Researcher: The target is a Toprim domain-containing protein from Planococcaceae.

Target sequence: MHAVLVVEGKTDARAVRRVVHSNVAILQTYGTMSEYDIEQLLEPYESEPLFTMFDRDRTGDRLRAQCDALFFEAVHLVPPEPNVEVAETPPDVLRLIVAPYYALRKKDWL

Starting nanobody, numbered sequentially along the chain: EVQLVESGGGVVQPGGSLRLSCVASRIDFSSNIMAWYRQTPGNQRDWLATILLDGDAQYADSVKGRFTVSRDNAKNTVYLQMNSLRPEDTALYYCRDSNRNYWGQGTLVTVSS

Structure prediction before any mutation:
């Protein structure tokens, strides 16, 4: 199954690429975006399982809320405390976040 | 297993107020973004409000100024204060754990004269 994972930026994308299946489409929001911009980004993927992983901060909270309002089926993954930035979250912690979701996790590393 | 339990629904006259509660169990509530939705028969669930980790909130235009969402992380509870209720607010109200896409069973609000 082809899943979509939305992250904030390039370093976040690099970090999550290491822990998700190769067929997961990773999309970047480039920080704060309008609702229109988010709709345009996600329009090609409206029928796909949608996940987000944004930083544990004010910008990430607003992006999650925007995506939630537009795509009520979205699943929001958040770095557990004390982590704030996705890019700075240890890979083994990122693995634990994605592990419950078959559409995201790598099968060959288990 | 994550559980979300809504309460506080009931029958109220137009112009009245209700306070809904949603108690979450078996989650790290302080890490979760919580939202309220409502649903009328035959329709999709409508987003109403989202409360962020820091307690800041966002609202749909249809309820802005009348509804207030708040959270008490110590009690694993999110609230929806609904004022100036109208017949069109009649619906089944759901809370949602947006991080993990869990939904409660809903609490019914009926606004009628």
């Amino acid at each position: 199954m082809h899943a979509v994972l939305v992250v904030e930026g390039k370093t976040d994308a690099r970090a999550v690429r290491r822990v998700v299946h190769s067929n997961v489409a990773i999309l970047q929001t480039y920080g704060t975006m309008s609702e229109y911009d988010i709709e345009q980004l996600l329009e090609p993927y409206e029928s796909e399982p949608l996940f987000t992983m944004f930083d544990r901060d004010r910008t990430g909270d607003r992006l999650r809320a925007q995506c939630d309002a537009l795509f009520f089926e979205a699943v929001h993954l958040v770095p557990p405390e004390p982590n704030v930035e996705v890019a700075e979250t240890p890979p083994d912690v990122l693995r634990l976040i994605v592990a419950p979701y078959y559409a995201l996790r790598k099968k060959d590393w288990l | 297993e994550v559980q979300l339990v809504e309460s506080g629904g009931g029958v109220v006259q137009p112009g009245g107020s209700l306070r809904l509660s949603c108690v979450a169990s078996r989650i790290d509530f302080s890490s979760n973004i919580m939202a309220w939705y409502r649903q009328t028969p035959g329709n999709q669930r409508d987003w109403l409000a989202t409360i962020l980790l820091d307690g800041d909130a966002q609202y749909a235009d249809s309820v802005k100024g009348r509804f207030t969402v708040s959270r008490d992380n110590a009690k694993n509870t999110v609230y929806l204060q609904m004022n100036s209720l109208r017949p069109e607010d009649t619906a089944l109200y759901y809370c949602r754990d947006s991080n993990r896409n869990y939904w409660g069973q809903g609490t019914l609000v009926t606004v009628s004269s």

Modeller: Every structure and outcome here is computed rather than measured, with effects judged by comparing predicted interfaces.

Researcher: Which direction does binding move with p.Ile33Leu and p.Leu53Ile together?

Modeller: Upward, in the prediction, making this the current lead. In the binder's CDR1, Ile33 rests against target Asp61 and Arg64, while leucine keeps only Arg64. In CDR2, position 53 loses its faint touch on Asp61. Elsewhere, binder Gln44 meets target Phe72, and binder Asn99 gains a hydrogen bond to Asp61. The benefit may be indirect, and neither mutation can be credited alone.

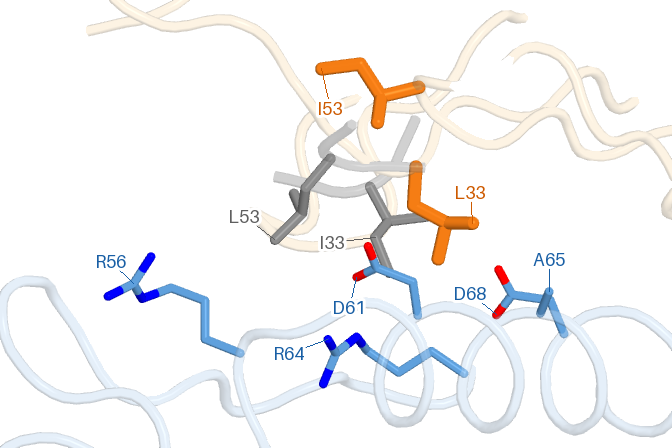
p.Ile33Leu and p.Leu53Ile with target Asp61, Arg64 and Ala65, showing old side chains in gray, new ones in orange and target residues in blue. In every panel, a dashed line is a polar contact in that particular model; the text goes by what most predictions agree on, which may be fewer bonds.

Researcher: Is a variant with p.Leu52Tyr and p.Gln58Met worth pursuing?

Modeller: Not for binding, which is predicted to be about unchanged, so the lead stays. In CDR2, tyrosine extends leucine's contact with target Asp61 to Arg58 and Arg62, and methionine settles on target Ala65, which glutamine only grazes. However, binder Asn99 loses its hydrogen bonds to Asp61 and Arg64, so gains and losses may cancel.

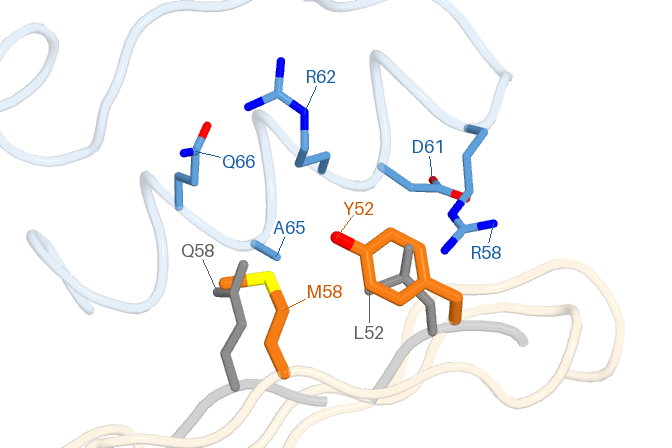
p.Leu52Tyr and p.Gln58Met with target Arg58, Asp61, Arg62 and Ala65.

Researcher: Can I order p.Arg96Gly with p.Asn101Ser without worrying about losing binding?

Modeller: No, predicted binding drops sharply. Both sit in CDR3. Arg96 forms a salt bridge with target Asp68 and a hydrogen bond to the Ala74 backbone, while Asn101 lies against target Val75 and bonds to the His76 backbone. The shorter replacements probably cannot reach these partners, but the variant has no reliable placement, and the two effects cannot be separated.

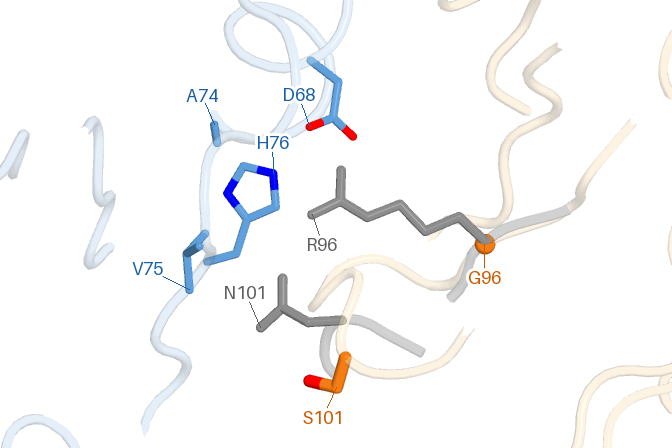
p.Arg96Gly and p.Asn101Ser laid onto the earlier design's pose, with target Asp68, Ala74, Val75 and His76.

Researcher: Predict the consequence of p.Leu33Trp plus p.Leu52Asp for target engagement.

Modeller: Probably much weaker engagement. The lead's two leucines lean on target Arg64 and Asp61, respectively, and the variant finds no convincing pose. Tryptophan may crowd the target helix, or aspartate may be repelled by Asp61.

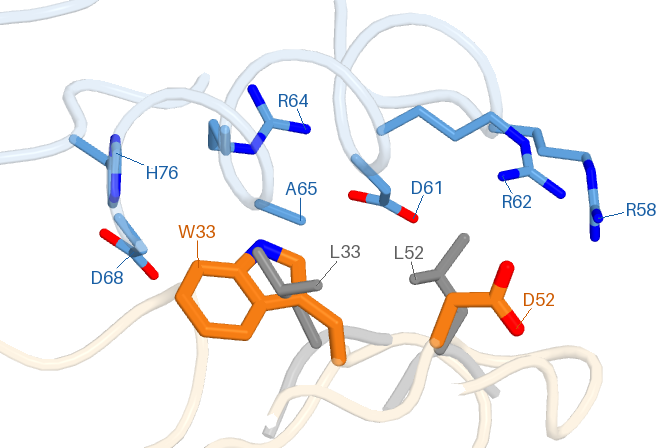
p.Leu33Trp and p.Leu52Asp laid onto the earlier design's pose, with target Asp61, Arg62 and Arg64.

Researcher: Could p.Asn99Thr give the binder a tighter hold?

Modeller: No, the modelled hold is far looser. In CDR3, Asn99 hydrogen-bonds to target Asp61 and Arg64 and touches Arg64 and Val78. Threonine retains only Val78. Binder Asn101 also loses its bond to target His76, suggesting that the branched side chain disturbs the loop.

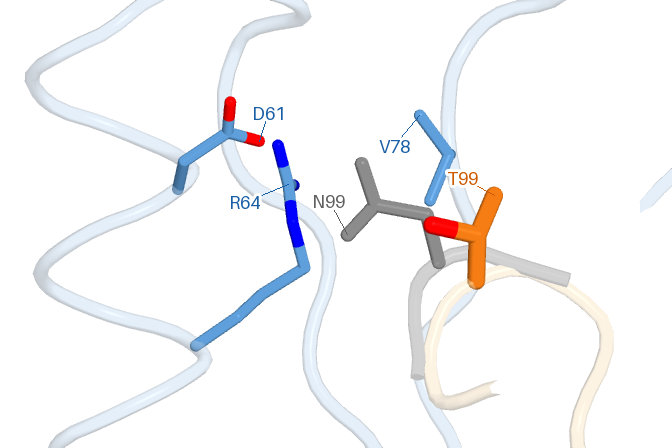
p.Asn99Thr with target Asp61, Arg64 and Val78.

Researcher: Does p.Arg96Phe give better affinity than the current lead has?

Modeller: No, far poorer predicted affinity, with no dependable pose. Phenylalanine has neither the charge to pair with target Asp68 nor a side-chain donor for the Ala74 backbone. This time the loss traces to position 96 alone.

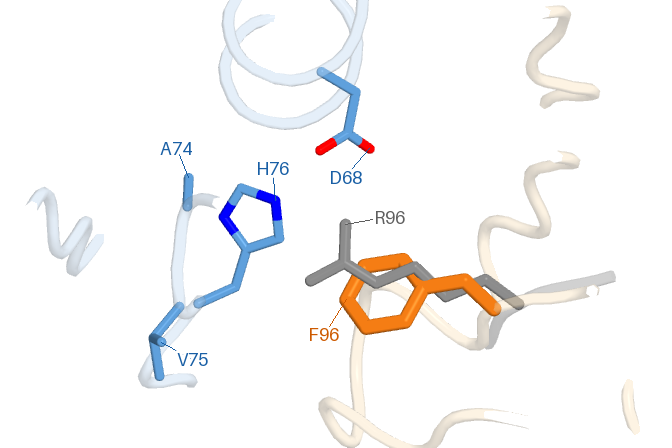
p.Arg96Phe with target Asp68 and Ala74.

Researcher: Which way does binding go with p.Arg96Tyr?

Modeller: Steeply downward in the prediction, again without a credible pose. Tyrosine can donate a hydrogen bond but cannot restore the salt bridge to target Asp68. Arginine's charge and flexible reach both seem to matter.

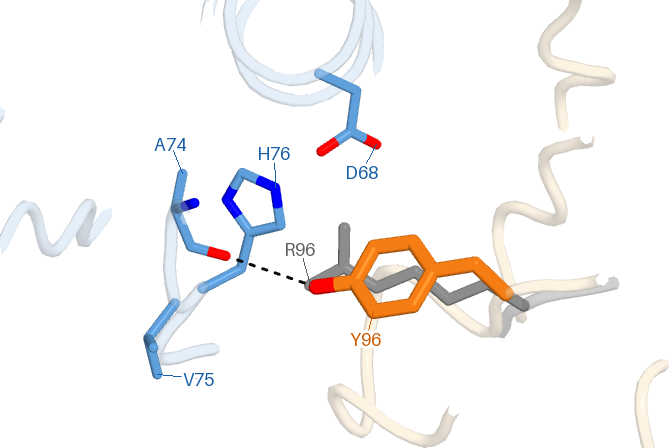
p.Arg96Tyr with target Asp68 and Ala74.

Researcher: Is the p.Asp56Asn variant worth pursuing for binding?

Modeller: No, it is expected to bind far worse. Asp56, in CDR2, forms a salt bridge with target Arg58, and the variant cannot be placed confidently. Asparagine is nearly the same size but neutral, which points to charge as the requirement.

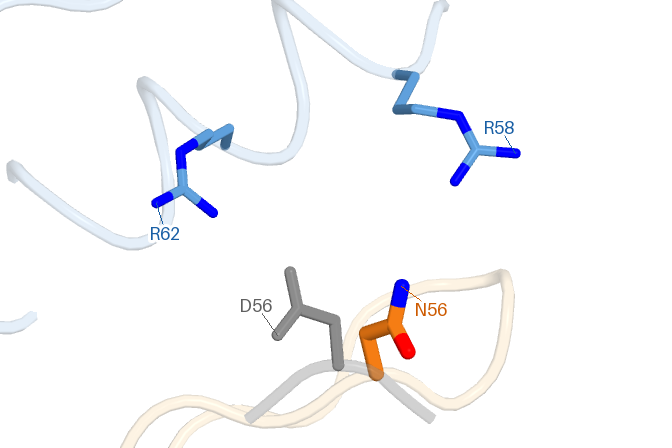
p.Asp56Asn with target Arg58 and Arg62.

Researcher: Can I order p.Ser98Thr without risking binding?

Modeller: Yes, predicted binding improves, and this becomes the current lead. Threonine keeps the CDR3 serine's hydrogen bond to target Asp68 and adds packing against Arg64, Asp68 and His76, probably through its extra methyl group. Binder Leu33 gains contact with Asp61 and Ala65, and framework Tyr37 bonds to the Asp68 backbone, although Asn99 gives up its hydrogen bonds.

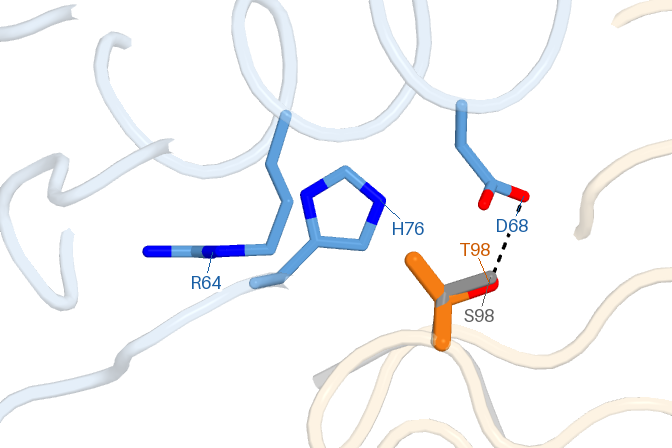
p.Ser98Thr with target Arg64, Asp68 and His76.

Researcher: Predict what p.Asn99Thr does to engagement in this new lead.

Modeller: Probably far weaker engagement, now with no trustworthy pose. Here Asn99 only touches target Val78, so its earlier hydrogen bonds cannot be the whole explanation. Asparagine may support a loop shape that threonine disfavors.

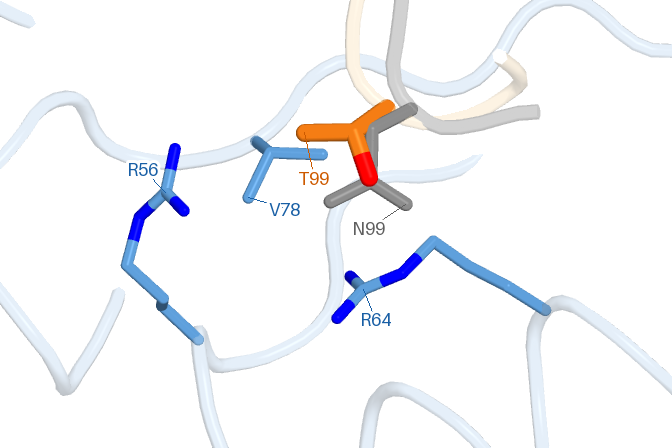
p.Asn99Thr with target Arg56, Arg64 and Val78.

Researcher: Could p.Leu52Ile tighten the hold?

Modeller: No, the computed hold is much looser. Leucine sits against target Arg62, whereas isoleucine merely brushes Asp61 and Arg62. Branching nearer the backbone may fit poorly here, though so small a contact change hardly explains so large a loss.

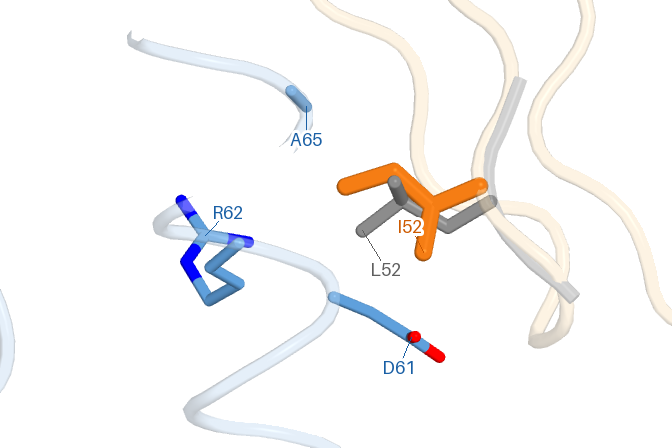
p.Leu52Ile with target Asp61, Arg62 and Ala65.

Researcher: Does p.Thr98Val improve affinity over the current lead?

Modeller: Yes, predicted affinity is better, so this round supplies the new lead. Valine has threonine's shape with a methyl replacing the hydroxyl. It loses the hydrogen bond to target Asp68 but still nestles against Arg64, Asp68 and His76. Filling this space apparently matters more than the bond, perhaps because a hydroxyl must shed water to enter.

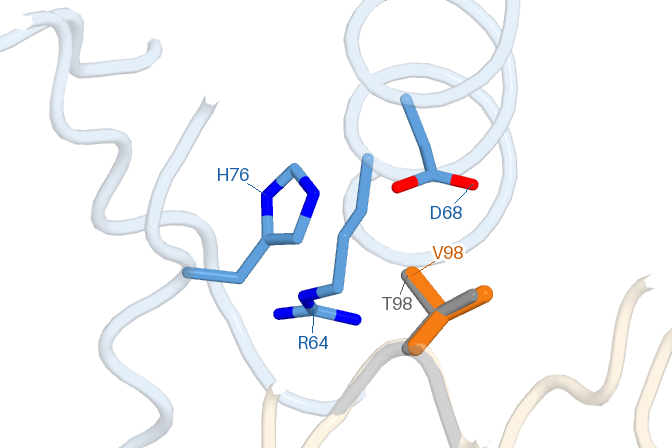
p.Thr98Val with target Arg64, Asp68 and His76.

Researcher: Which direction does binding move with p.Asp54Leu and p.Val98Asp?

Modeller: Far downward, by prediction, and no pose is convincing. The first mutation removes a CDR2 salt bridge to target Arg58. The second puts a negative charge where valine contacts target Asp68. Either could be responsible.

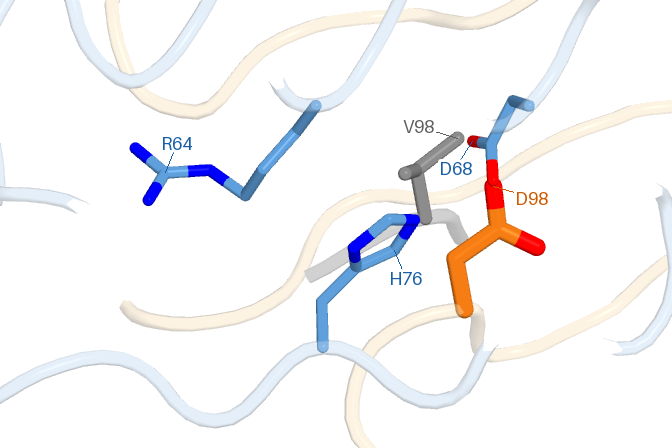
p.Val98Asp with target Arg64, Asp68 and His76.

Researcher: Is p.Asn101Asp worth pursuing?

Modeller: No, it is predicted to bind much worse. Asparagine lies along target Val75 and His76 and bonds to the His76 backbone. Aspartate loses that bond and only skims Ala74 and Val75. This target strand seems to suit a neutral amide, which can donate hydrogen bonds, better than a carboxylate.

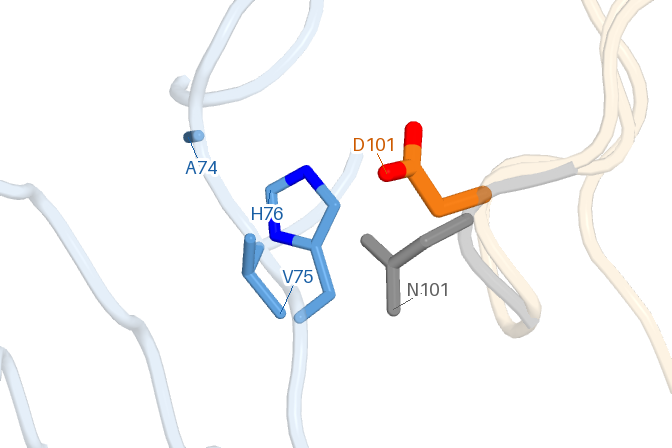
p.Asn101Asp with target Ala74, Val75 and His76.

Researcher: Can I order p.Leu52Phe without losing binding?

Modeller: Yes, predicted binding holds steady, and the lead keeps leucine. In this lead, Leu52 only grazes target Arg62 and Ala65, while phenylalanine presses on both and on Asp61. As in the tyrosine-containing variant, a ring fits, but its added contact brings no clear gain.

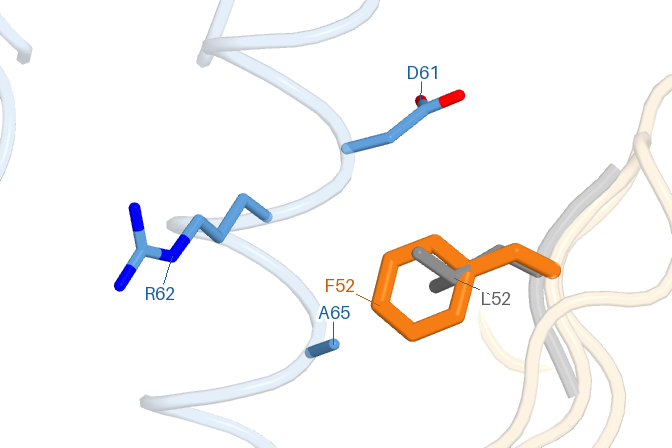
p.Leu52Phe with target Asp61, Arg62 and Ala65.

Researcher: What do you predict for engagement with p.Leu33Ser?

Modeller: Probably weaker engagement. Leucine covers target Asp61, Arg64 and Ala65, while serine scarcely reaches Asp61, and binder Val98 loses contact with target His76. A new salt bridge from binder Asp54 to target Arg62 does not compensate. Position 33 appears to need nonpolar bulk against the helix.

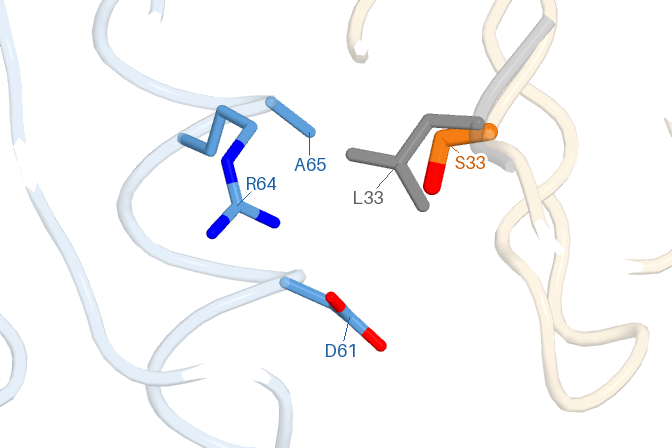
p.Leu33Ser with target Asp61, Arg64 and Ala65.

Researcher: Could p.Asn99Trp give a tighter hold?

Modeller: No, a far looser one is predicted. Tryptophan keeps target Val78, adds Arg56, Asp61 and Arg64, and hydrogen-bonds to Asp61. But binder Leu33 loses Arg64 and Ala65, and Val98 loses Arg64. The large ring seems to gain its contacts by displacing more useful ones.

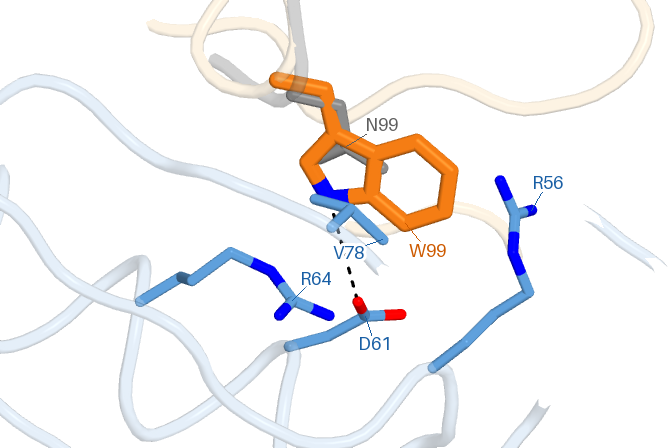
p.Asn99Trp with target Arg56, Asp61, Arg64 and Val78.

Researcher: Which design comes out best overall?

Modeller: The one carrying p.Ile33Leu, p.Leu53Ile and p.Ser98Val, the last reached through threonine. It is predicted to bind far better than the starting nanobody, with a confidently modelled interface.

Final sequence: EVQLVESGGGVVQPGGSLRLSCVASRIDFSSNLMAWYRQTPGNQRDWLATILIDGDAQYADSVKGRFTVSRDNAKNTVYLQMNSLRPEDTALYYCRDVNRNYWGQGTLVTVSS

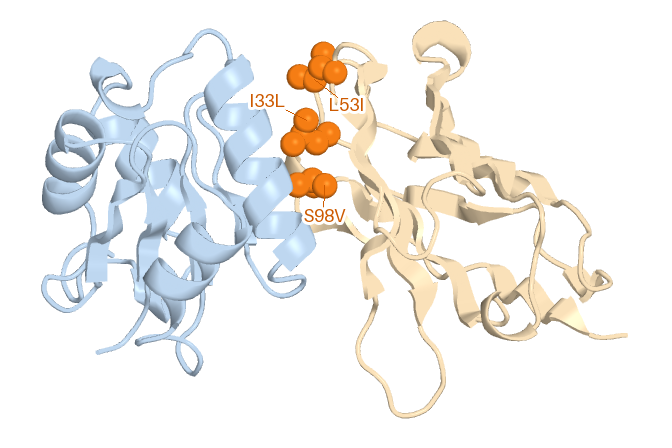
The whole final complex, with the target in pale blue, the binder in pale orange and side chains that differ from the start as orange spheres.

Researcher: What does this target want from a binder?

Modeller: The predictions favor matched charges around close nonpolar packing. Binder Arg96 pairs with target Asp68, while binder Asp54 and Asp56 face target Arg58, with Asp56 also reaching Arg62. The evidence is firmer for Asp56, since Asp54 never changes alone. Between these anchors, leucine suits binder position 33, and small, nonpolar valine suits 98. Asparagine is preferred at 99 and 101, beside target Val78 and His76. Framework Tyr37, Gln44, Trp47 and Trp103 cover the target from Asp68 to Phe72, though they go untested.

The predictions argue against removing the charge at binder positions 56 or 96, and against serine at 33, isoleucine at 52, threonine or tryptophan at 99, and aspartate at 101. An aromatic ring at 52 is tolerated, but extra contacts do not by themselves improve predicted binding, especially when they cost neighboring residues their fit.